The target is a transposase.

Target sequence: MLQLFYSLRSERMLMEQLRYNLLFRWFVGLAIDDAVWDHSVFSKNRDRLNEEAVAAEFLKEVVRLAQQKNLMSDEHFSVDGTLLQAWASQKSFRSKDEPPDRKGGLRNAPPDFKGEERRNDTHESKSDPDSRLFRKGNTGAQLSYQGHVLMEHRNGLVRAACVSRATGHGERESALSLLKSLKGNKRRTVAADKAYDTADFVAACRKVGVTPHVAQNDSNRRSAIDGRTTRHAGYDKSLKIRAWIETHFGWIKSAAGLRQVKQRGLVRVDALFQFAMAASNLVRLPKLIAAGASA

Starting binder: MKSQEVLILEIMALVAEAMILYQNGENDRIEALNRKIEKLEEEAREVAKAAGEELPPEVRMFRKMKDRIRRAAQ

The predicted pose of the binder on its target:
Amino acid sequence: MLQLFYSLRSERMLMEQLRYNLLFRWFVGLAIDDAVWDHSVFSKNRDRLNEEAVAAEFLKEVVRLAQQKNLMSDEHFSVDGTLLQAWASQKSFRSKDEPPDRKGGLRNAPPDFKGEERRNDTHESKSDPDSRLFRKGNTGAQLSYQGHVLMEHRNGLVRAACVSRATGHGERESALSLLKSLKGNKRRTVAADKAYDTADFVAACRKVGVTPHVAQNDSNRRSAIDGRTTRHAGYDKSLKIRAWIETHFGWIKSAAGLRQVKQRGLVRVDALFQFAMAASNLVRLPKLIAAGASA
Amino acid sequence: MKSQEVLILEIMALVAEAMILYQNGENDRIEALNRKIEKLEEEAREVAKAAGEELPPEVRMFRKMKDRIRRAAQ
Repeated sequence: MLQLFYSLRSERMLMEQLRYNLLFRWFVGLAIDDAVWDHSVFSKNRDRLNEEAVAAEFLKEVVRLAQQKNLMSDEHFSVDGTLLQAWASQKSFRSKDEPPDRKGGLRNAPPDFKGEERRNDTHESKSDPDSRLFRKGNTGAQLSYQGHVLMEHRNGLVRAACVSRATGHGERESALSLLKSLKGNKRRTVAADKAYDTADFVAACRKVGVTPHVAQNDSNRRSAIDGRTTRHAGYDKSLKIRAWIETHFGWIKSAAGLRQVKQRGLVRVDALFQFAMAASNLVRLPKLIAAGASA
Repeated sequence: MKSQEVLILEIMALVAEAMILYQNGENDRIEALNRKIEKLEEEAREVAKAAGEELPPEVRMFRKMKDRIRRAAQ
């Protein structure tokens, strides 16, 4: 049986839920409570792992389609991250020693600012404990997740994606994880902005056969990127193409509505982000396929 | 004009967008997508009918994709 009974009975709402639940099941391959399926087997284990695994497989299948159409490079990539606002207010960011919220939640900001600095090592969101307070640049901090994308350079399609907690190390650690997911012994390149210009990241990329076309960060520090890298024409081309990744971030935040995620917890936010990146590819594929067929 | 493969991919993209909006609580934005999906579904049925096809090859490809996703979710 479809789980359409959310205590909602309006004809319009029921029709929308039926339509989207049928299409959603078609995409994710779940047979929930219909006459054809043994729902006792599926319902017991379905929701804990399947949503994230299904989203990851959906992205993999969209990538496989693009690869079969010869639309993706397996040689040249960009990596970047974006902040996703968490579904938690800063009022929920309180000491880890404080008891969990009861029903009713917060009414007002705490009356006391005791001069204590609120940090991720001493505080957590009681609404979404996986979110982290994170400041980008000189703007105010907000409770966030980081979404990470590995984009290929032939057509600017997403090759892999993940979400991390928003930490100071999340971008480089997640970028490396995405690069390590690439199979084969092929030599590759990765373009990234100056936030990735660290000795450990550059060395880790080279260790897995990836040449780091990372923008130099040499304001008051020594860049890990030297002239052996920067003087090649491929370096400059890679950094120009890297800007294409912003199209995916722009699309998910505008068209897909993900400036703020309305899911809680790392697993659910990761699933939503990977599914959104698969959809971002799907938006682009029809035009690319039509152009390739125009002989 | 558009092939059935292109039309089906356009439909899948809009359905995926609608599913994201639904899961992220943006339900007020879905109605316009529904109308676009309905128009494309009608166009795809007309192209298939004109070609004499009951089930386009692209539908078989998407069945295989669905089956792989379903197996991975088990």

All structures and effects on binding here are computed, and none has been tested by experiment.

## Round 1

Is a binder with A to E at position 13, E to D at 17 and E to P at 41 predicted to gain binding over the starting design?

No, it is predicted to lose heavily, and the starting design remains the current lead. In the binder's first helix, A13 originally rests against target L282 and V283, and E17 against W251. The variant has no reliable pose. A charge on that nonpolar patch or a proline in the second helix could be responsible.

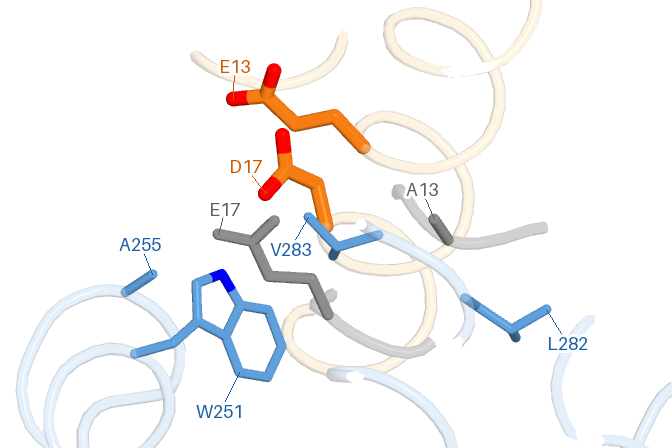
A to E at 13 and E to D at 17 near target W251, L282 and V283, with old side chains gray, new ones orange and target residues blue. Throughout, dashed lines are the polar contacts of just the one model drawn; the text counts only contacts that most of the models share.

## Round 2

Does predicted binding rise after E to T at position 10 and N to Y at 24?

No, it falls. Binder N24 hydrogen-bonds to the backbone of target loop residues G257, Q260 and K262. Tyrosine loses the K262 bond and the pose shifts, suggesting that the ring fits poorly. Binder T10 also only grazes target P286, where E10 packs, so the cause may be shared.

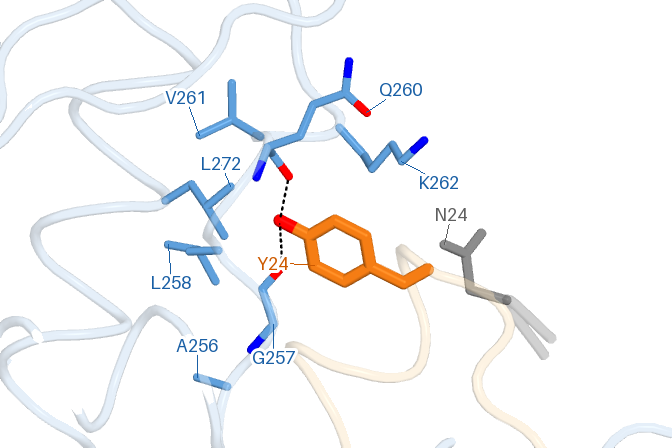
N to Y at 24 beside target G257, Q260 and K262.

## Round 3

Do A to L at position 18, N to W at 24 and I to M at 30 help or hurt predicted binding?

They hurt it badly. Binder W24 trades asparagine's hydrogen bonds for one to the backbone of target A256, and binder I20 slips off target L258. Positions 18 and 30 make no steady target contact, so bulk at 24 is the likeliest problem.

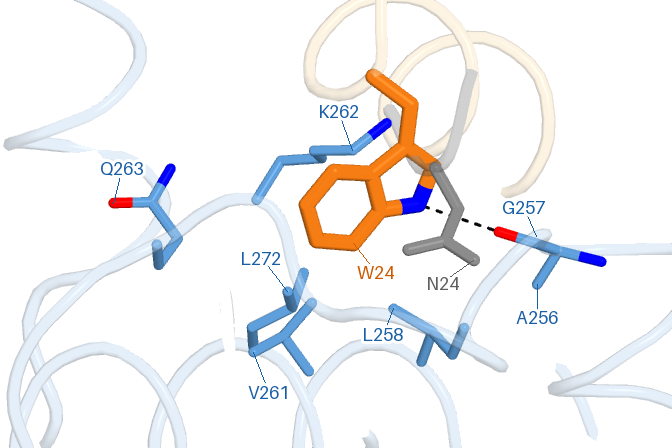
N to W at 24 beside target A256, L258 and V261.

## Round 4

Is the binder expected to bind better with L to E at position 9 and E to D at 31?

No, far worse. Binder L9 packs against target L65, whereas E9 merely brushes P286 and A290 in a different pose. Binder D31 forms a new salt bridge to target R25. Placing a charge at a hydrophobic contact probably outweighs that gain.

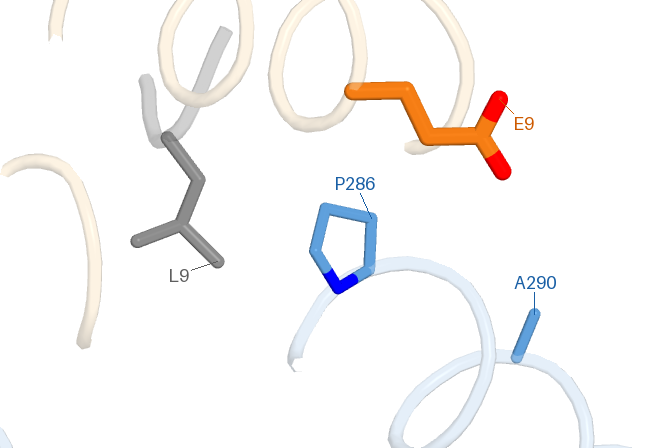
L to E at 9 near target P286 and A290.

## Round 5

Following R to K at position 68 and A to N at 72, how does predicted binding compare with the current lead's?

It is comparable, and the lead stays. Neither of these third-helix positions steadily contacts the target before or after, which may explain the tolerance, although the pose shifts and binder V15 leaves target F27.

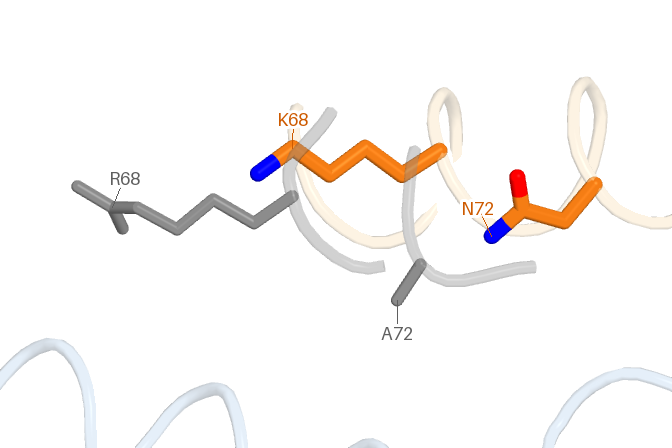
R to K at 68 and A to N at 72, with no target residue close enough to draw.

## Round 6

Should A to M at position 13 with L to W at 21 count as a predicted gain in binding?

No, it is a large predicted loss, with no dependable pose. Binder A13 normally meets target L282 and V283, and L21 meets A256. Both replacements are larger, so crowding at either site is plausible.

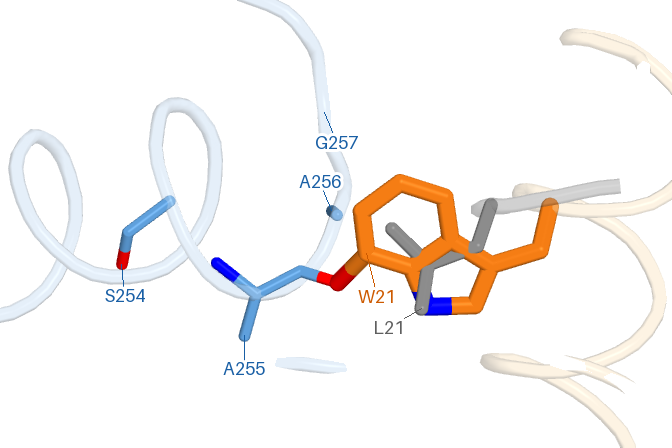
L to W at 21 near target A255 and A256.

## Round 7

Does predicted binding go up after F to L at position 62, M to A at 65 and A to E at 72?

Yes, it rises, and all three replacements are carried forward. Binder F62's contact with target W26 disappears, and none of the new residues steadily touches the target. As the pose shifts, binder A16 gains target F58 and binder M19 gains L23. Smaller third-helix side chains may let the first helix settle better, but no replacement can be credited alone.

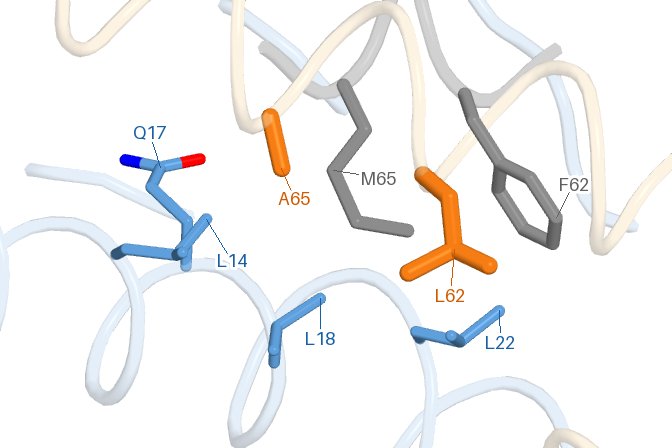
F to L at 62 and M to A at 65 near target L14, L18 and L22.

## Round 8

Are A to P at position 13, L to Y at 21 and K to P at 66 expected to help or hurt binding?

They are expected to hurt it greatly. Binder P13 still touches target L282 and V283, and Y21 adds a hydrogen bond to the backbone of A255, but binder N24 loses its hold on L258 and Q260. Proline lacks the amide hydrogen that helices rely on, so the first and third helices may be distorted.

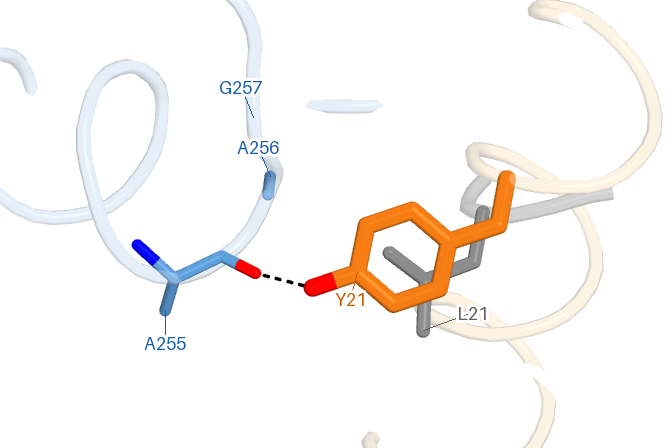
L to Y at 21 beside target A255 and A256.

## Round 9

Does the binder have better predicted binding with I to L at position 30 and I to R at 69?

No, worse. Neither position steadily touches the target, yet binder M19 leaves target L23 and binder Q23 leaves L272. Direct contacts do not explain this, though the isoleucines may support the binder's fold.

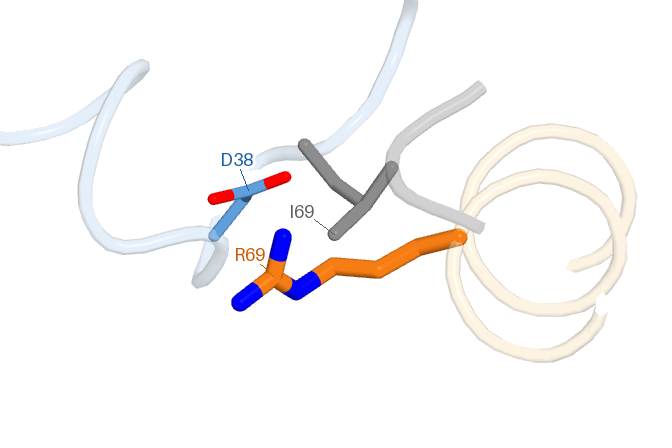
I to R at 69 near target D38.

## Round 10

After A to I at position 13 and A to V at 16, how does the binder compare with the current lead?

It is predicted to bind far worse. Binder I13 additionally reaches target P286, but V16 trades F275 for L23, and binder I20 loses L258. Branched side chains may hold the helix away from a surface that alanine fits closely.

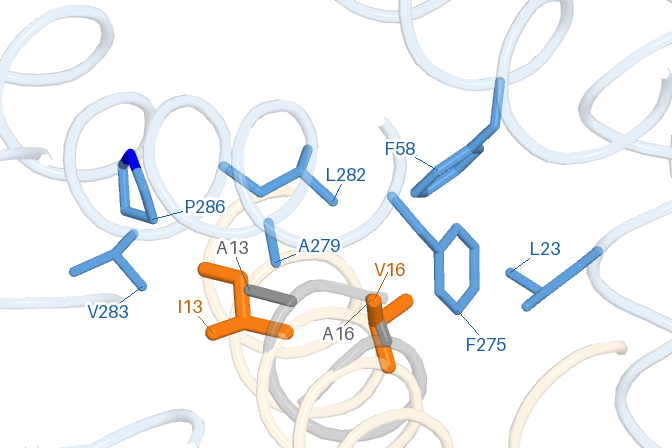
A to I at 13 and A to V at 16 against target F275, A279, L282 and V283.

## Round 11

Is the variant with Q to M at position 4 and E to Q at 17 predicted to gain binding?

Yes, it gains in the prediction and becomes the current lead. Binder Q17 keeps the contact with target W251, adds packing against A255 and hydrogen-bonds to its backbone. Removing a charge here may help, though M4, which has no steady target contact, could contribute. The F58 and L23 contacts gained in round 7 disappear, so they seem dispensable.

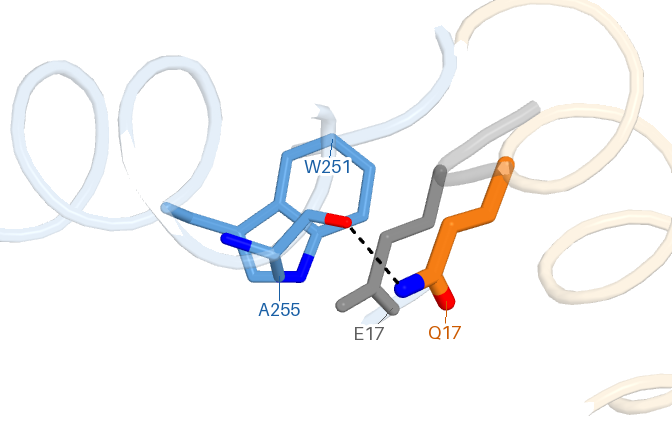
E to Q at 17 beside target W251 and A255.

## Round 12

Does modeled binding rise after E to D at position 10 and I to Y at 20?

No, it falls sharply. Binder D10 keeps target P286, but Y20 exchanges F275 for L272. Binder L9, V15 and A16 also lose target L65, F27 and F275, respectively. Tyrosine is probably too large for isoleucine's hydrophobic pocket and displaces the helix.

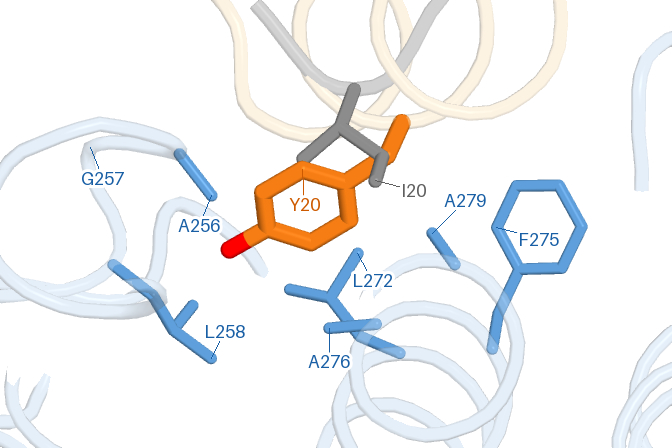
I to Y at 20 among target L258, L272, F275 and A276.

## Round 13

Do V to E at position 6 and Q to I at 17 help or hurt predicted binding?

Neither, so the lead is kept. Binder E6 retains target P286 and adds A290. Binder I17 keeps W251 but gives up A255, hydrogen bond included. That bond therefore looks optional, and an uncharged side chain against the tryptophan may matter more.

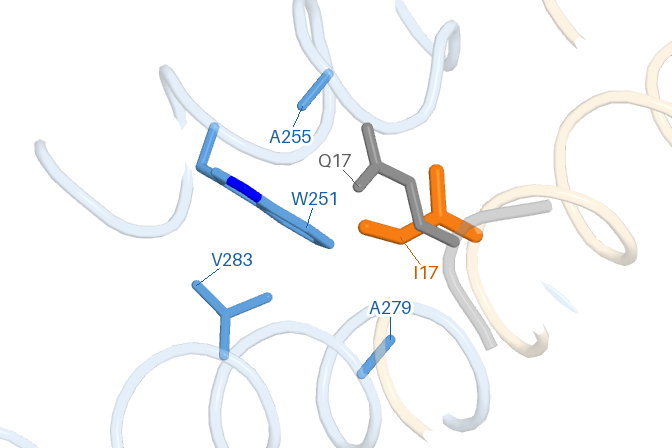
Q to I at 17 beside target W251 and A255.

## Round 14

Is binding expected to be better with A to P at position 13, Y to W at 22 and R to L at 29?

No, far worse. Binder W22 gains target L30 and R46, but L29 cannot make arginine's hydrogen bonds to the backbone of target S254 and A255. Binder V6 and L9 also lose target P286 and L65. The missing bonds and a proline-distorted helix are both plausible causes.

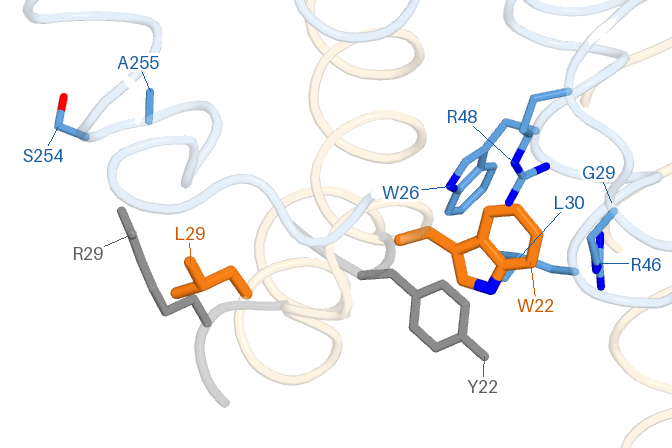
Y to W at 22 and R to L at 29 near target L30, R46, S254 and A255.

## Round 15

Following E to G at position 10 and N to V at 24, how does predicted binding compare with the current lead's?

It is about the same, and the lead stands. Binder G10 hardly reaches target P286. Binder V24 loses asparagine's side-chain hydrogen bonds, but packs against target G257 and bonds to K262 through its own backbone. This suggests that the trouble with aromatics at 24 is their size more than lost bonds.

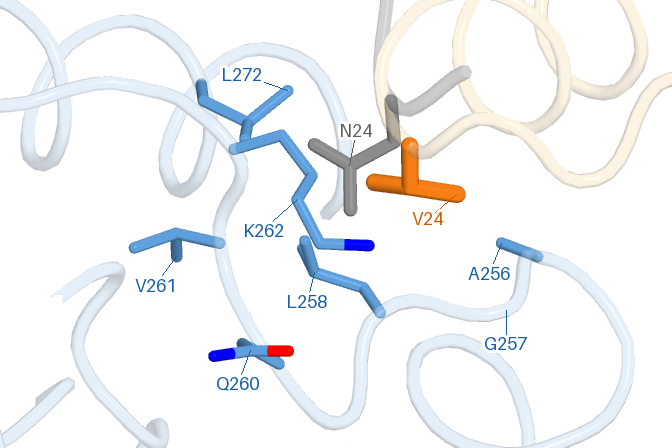
N to V at 24 beside target G257 and K262.

## Round 16

Should A to I at position 13 with E to K at 58 be considered a predicted gain in binding?

No, predicted binding drops. Binder K58 gains a salt bridge to target D34 and hydrogen bonds to the backbone of L30 and A31. However, I13 again extends to target P286, while binder V6 and L9 lose P286 and L65. The extra bulk at 13 may lift that end of the helix.

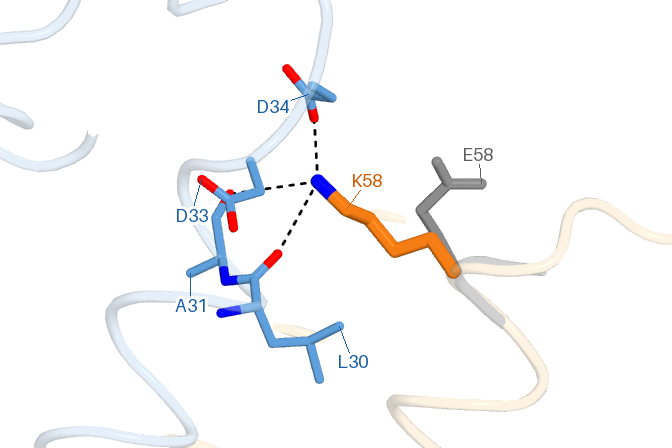
E to K at 58 near target L30, A31 and D34.

## What the predictions favor

The best design overall comes from round 11. It combines Q to M at 4, E to Q at 17, F to L at 62, M to A at 65 and A to E at 72, and is predicted to bind better than the start, with a confidently modeled interface.

Final sequence: MKSMEVLILEIMALVAQAMILYQNGENDRIEALNRKIEKLEEEAREVAKAAGEELPPEVRMLRKAKDRIRREAQ

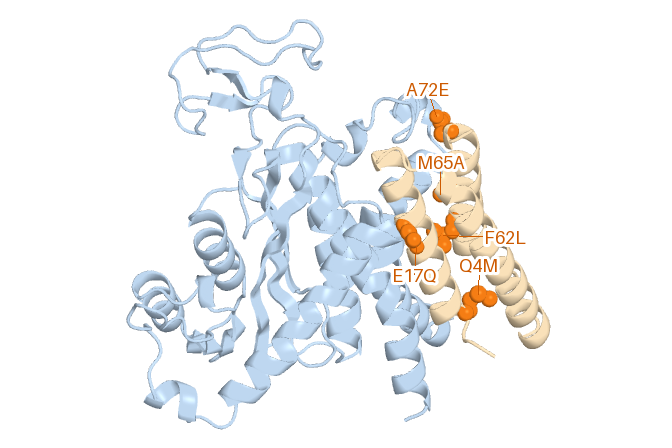
The final complex, with the target pale blue, the binder pale orange and side chains that differ from the start as orange spheres.

The predictions favor a first helix lying close against a largely hydrophobic surface. Keep alanine at binder position 13, against target L282 and V283, and at 16, against F275. Every variant altering either fares worse, though always alongside other replacements. Keep aliphatic side chains at 9 for target L65, at 20 for L258, F275 and A276, and at 21 for A256, with M19 against W26 and F27.

Binder position 17 appears to suit an uncharged residue beside target W251, and 24 a compact one, asparagine or valine, beside the loop. Binder R29's bonds to the target backbone seem worth keeping, while 6 and 10 look more tolerant. In the final model, third-helix L62 and A65 rest against target F27 and L30.

The predictions argue against prolines within helices, charge at 9 or 13, added bulk at 13 or 16, and aromatic rings at 20, 21 or 24. A new salt bridge or hydrogen bond does not appear to make up for unseating the first helix.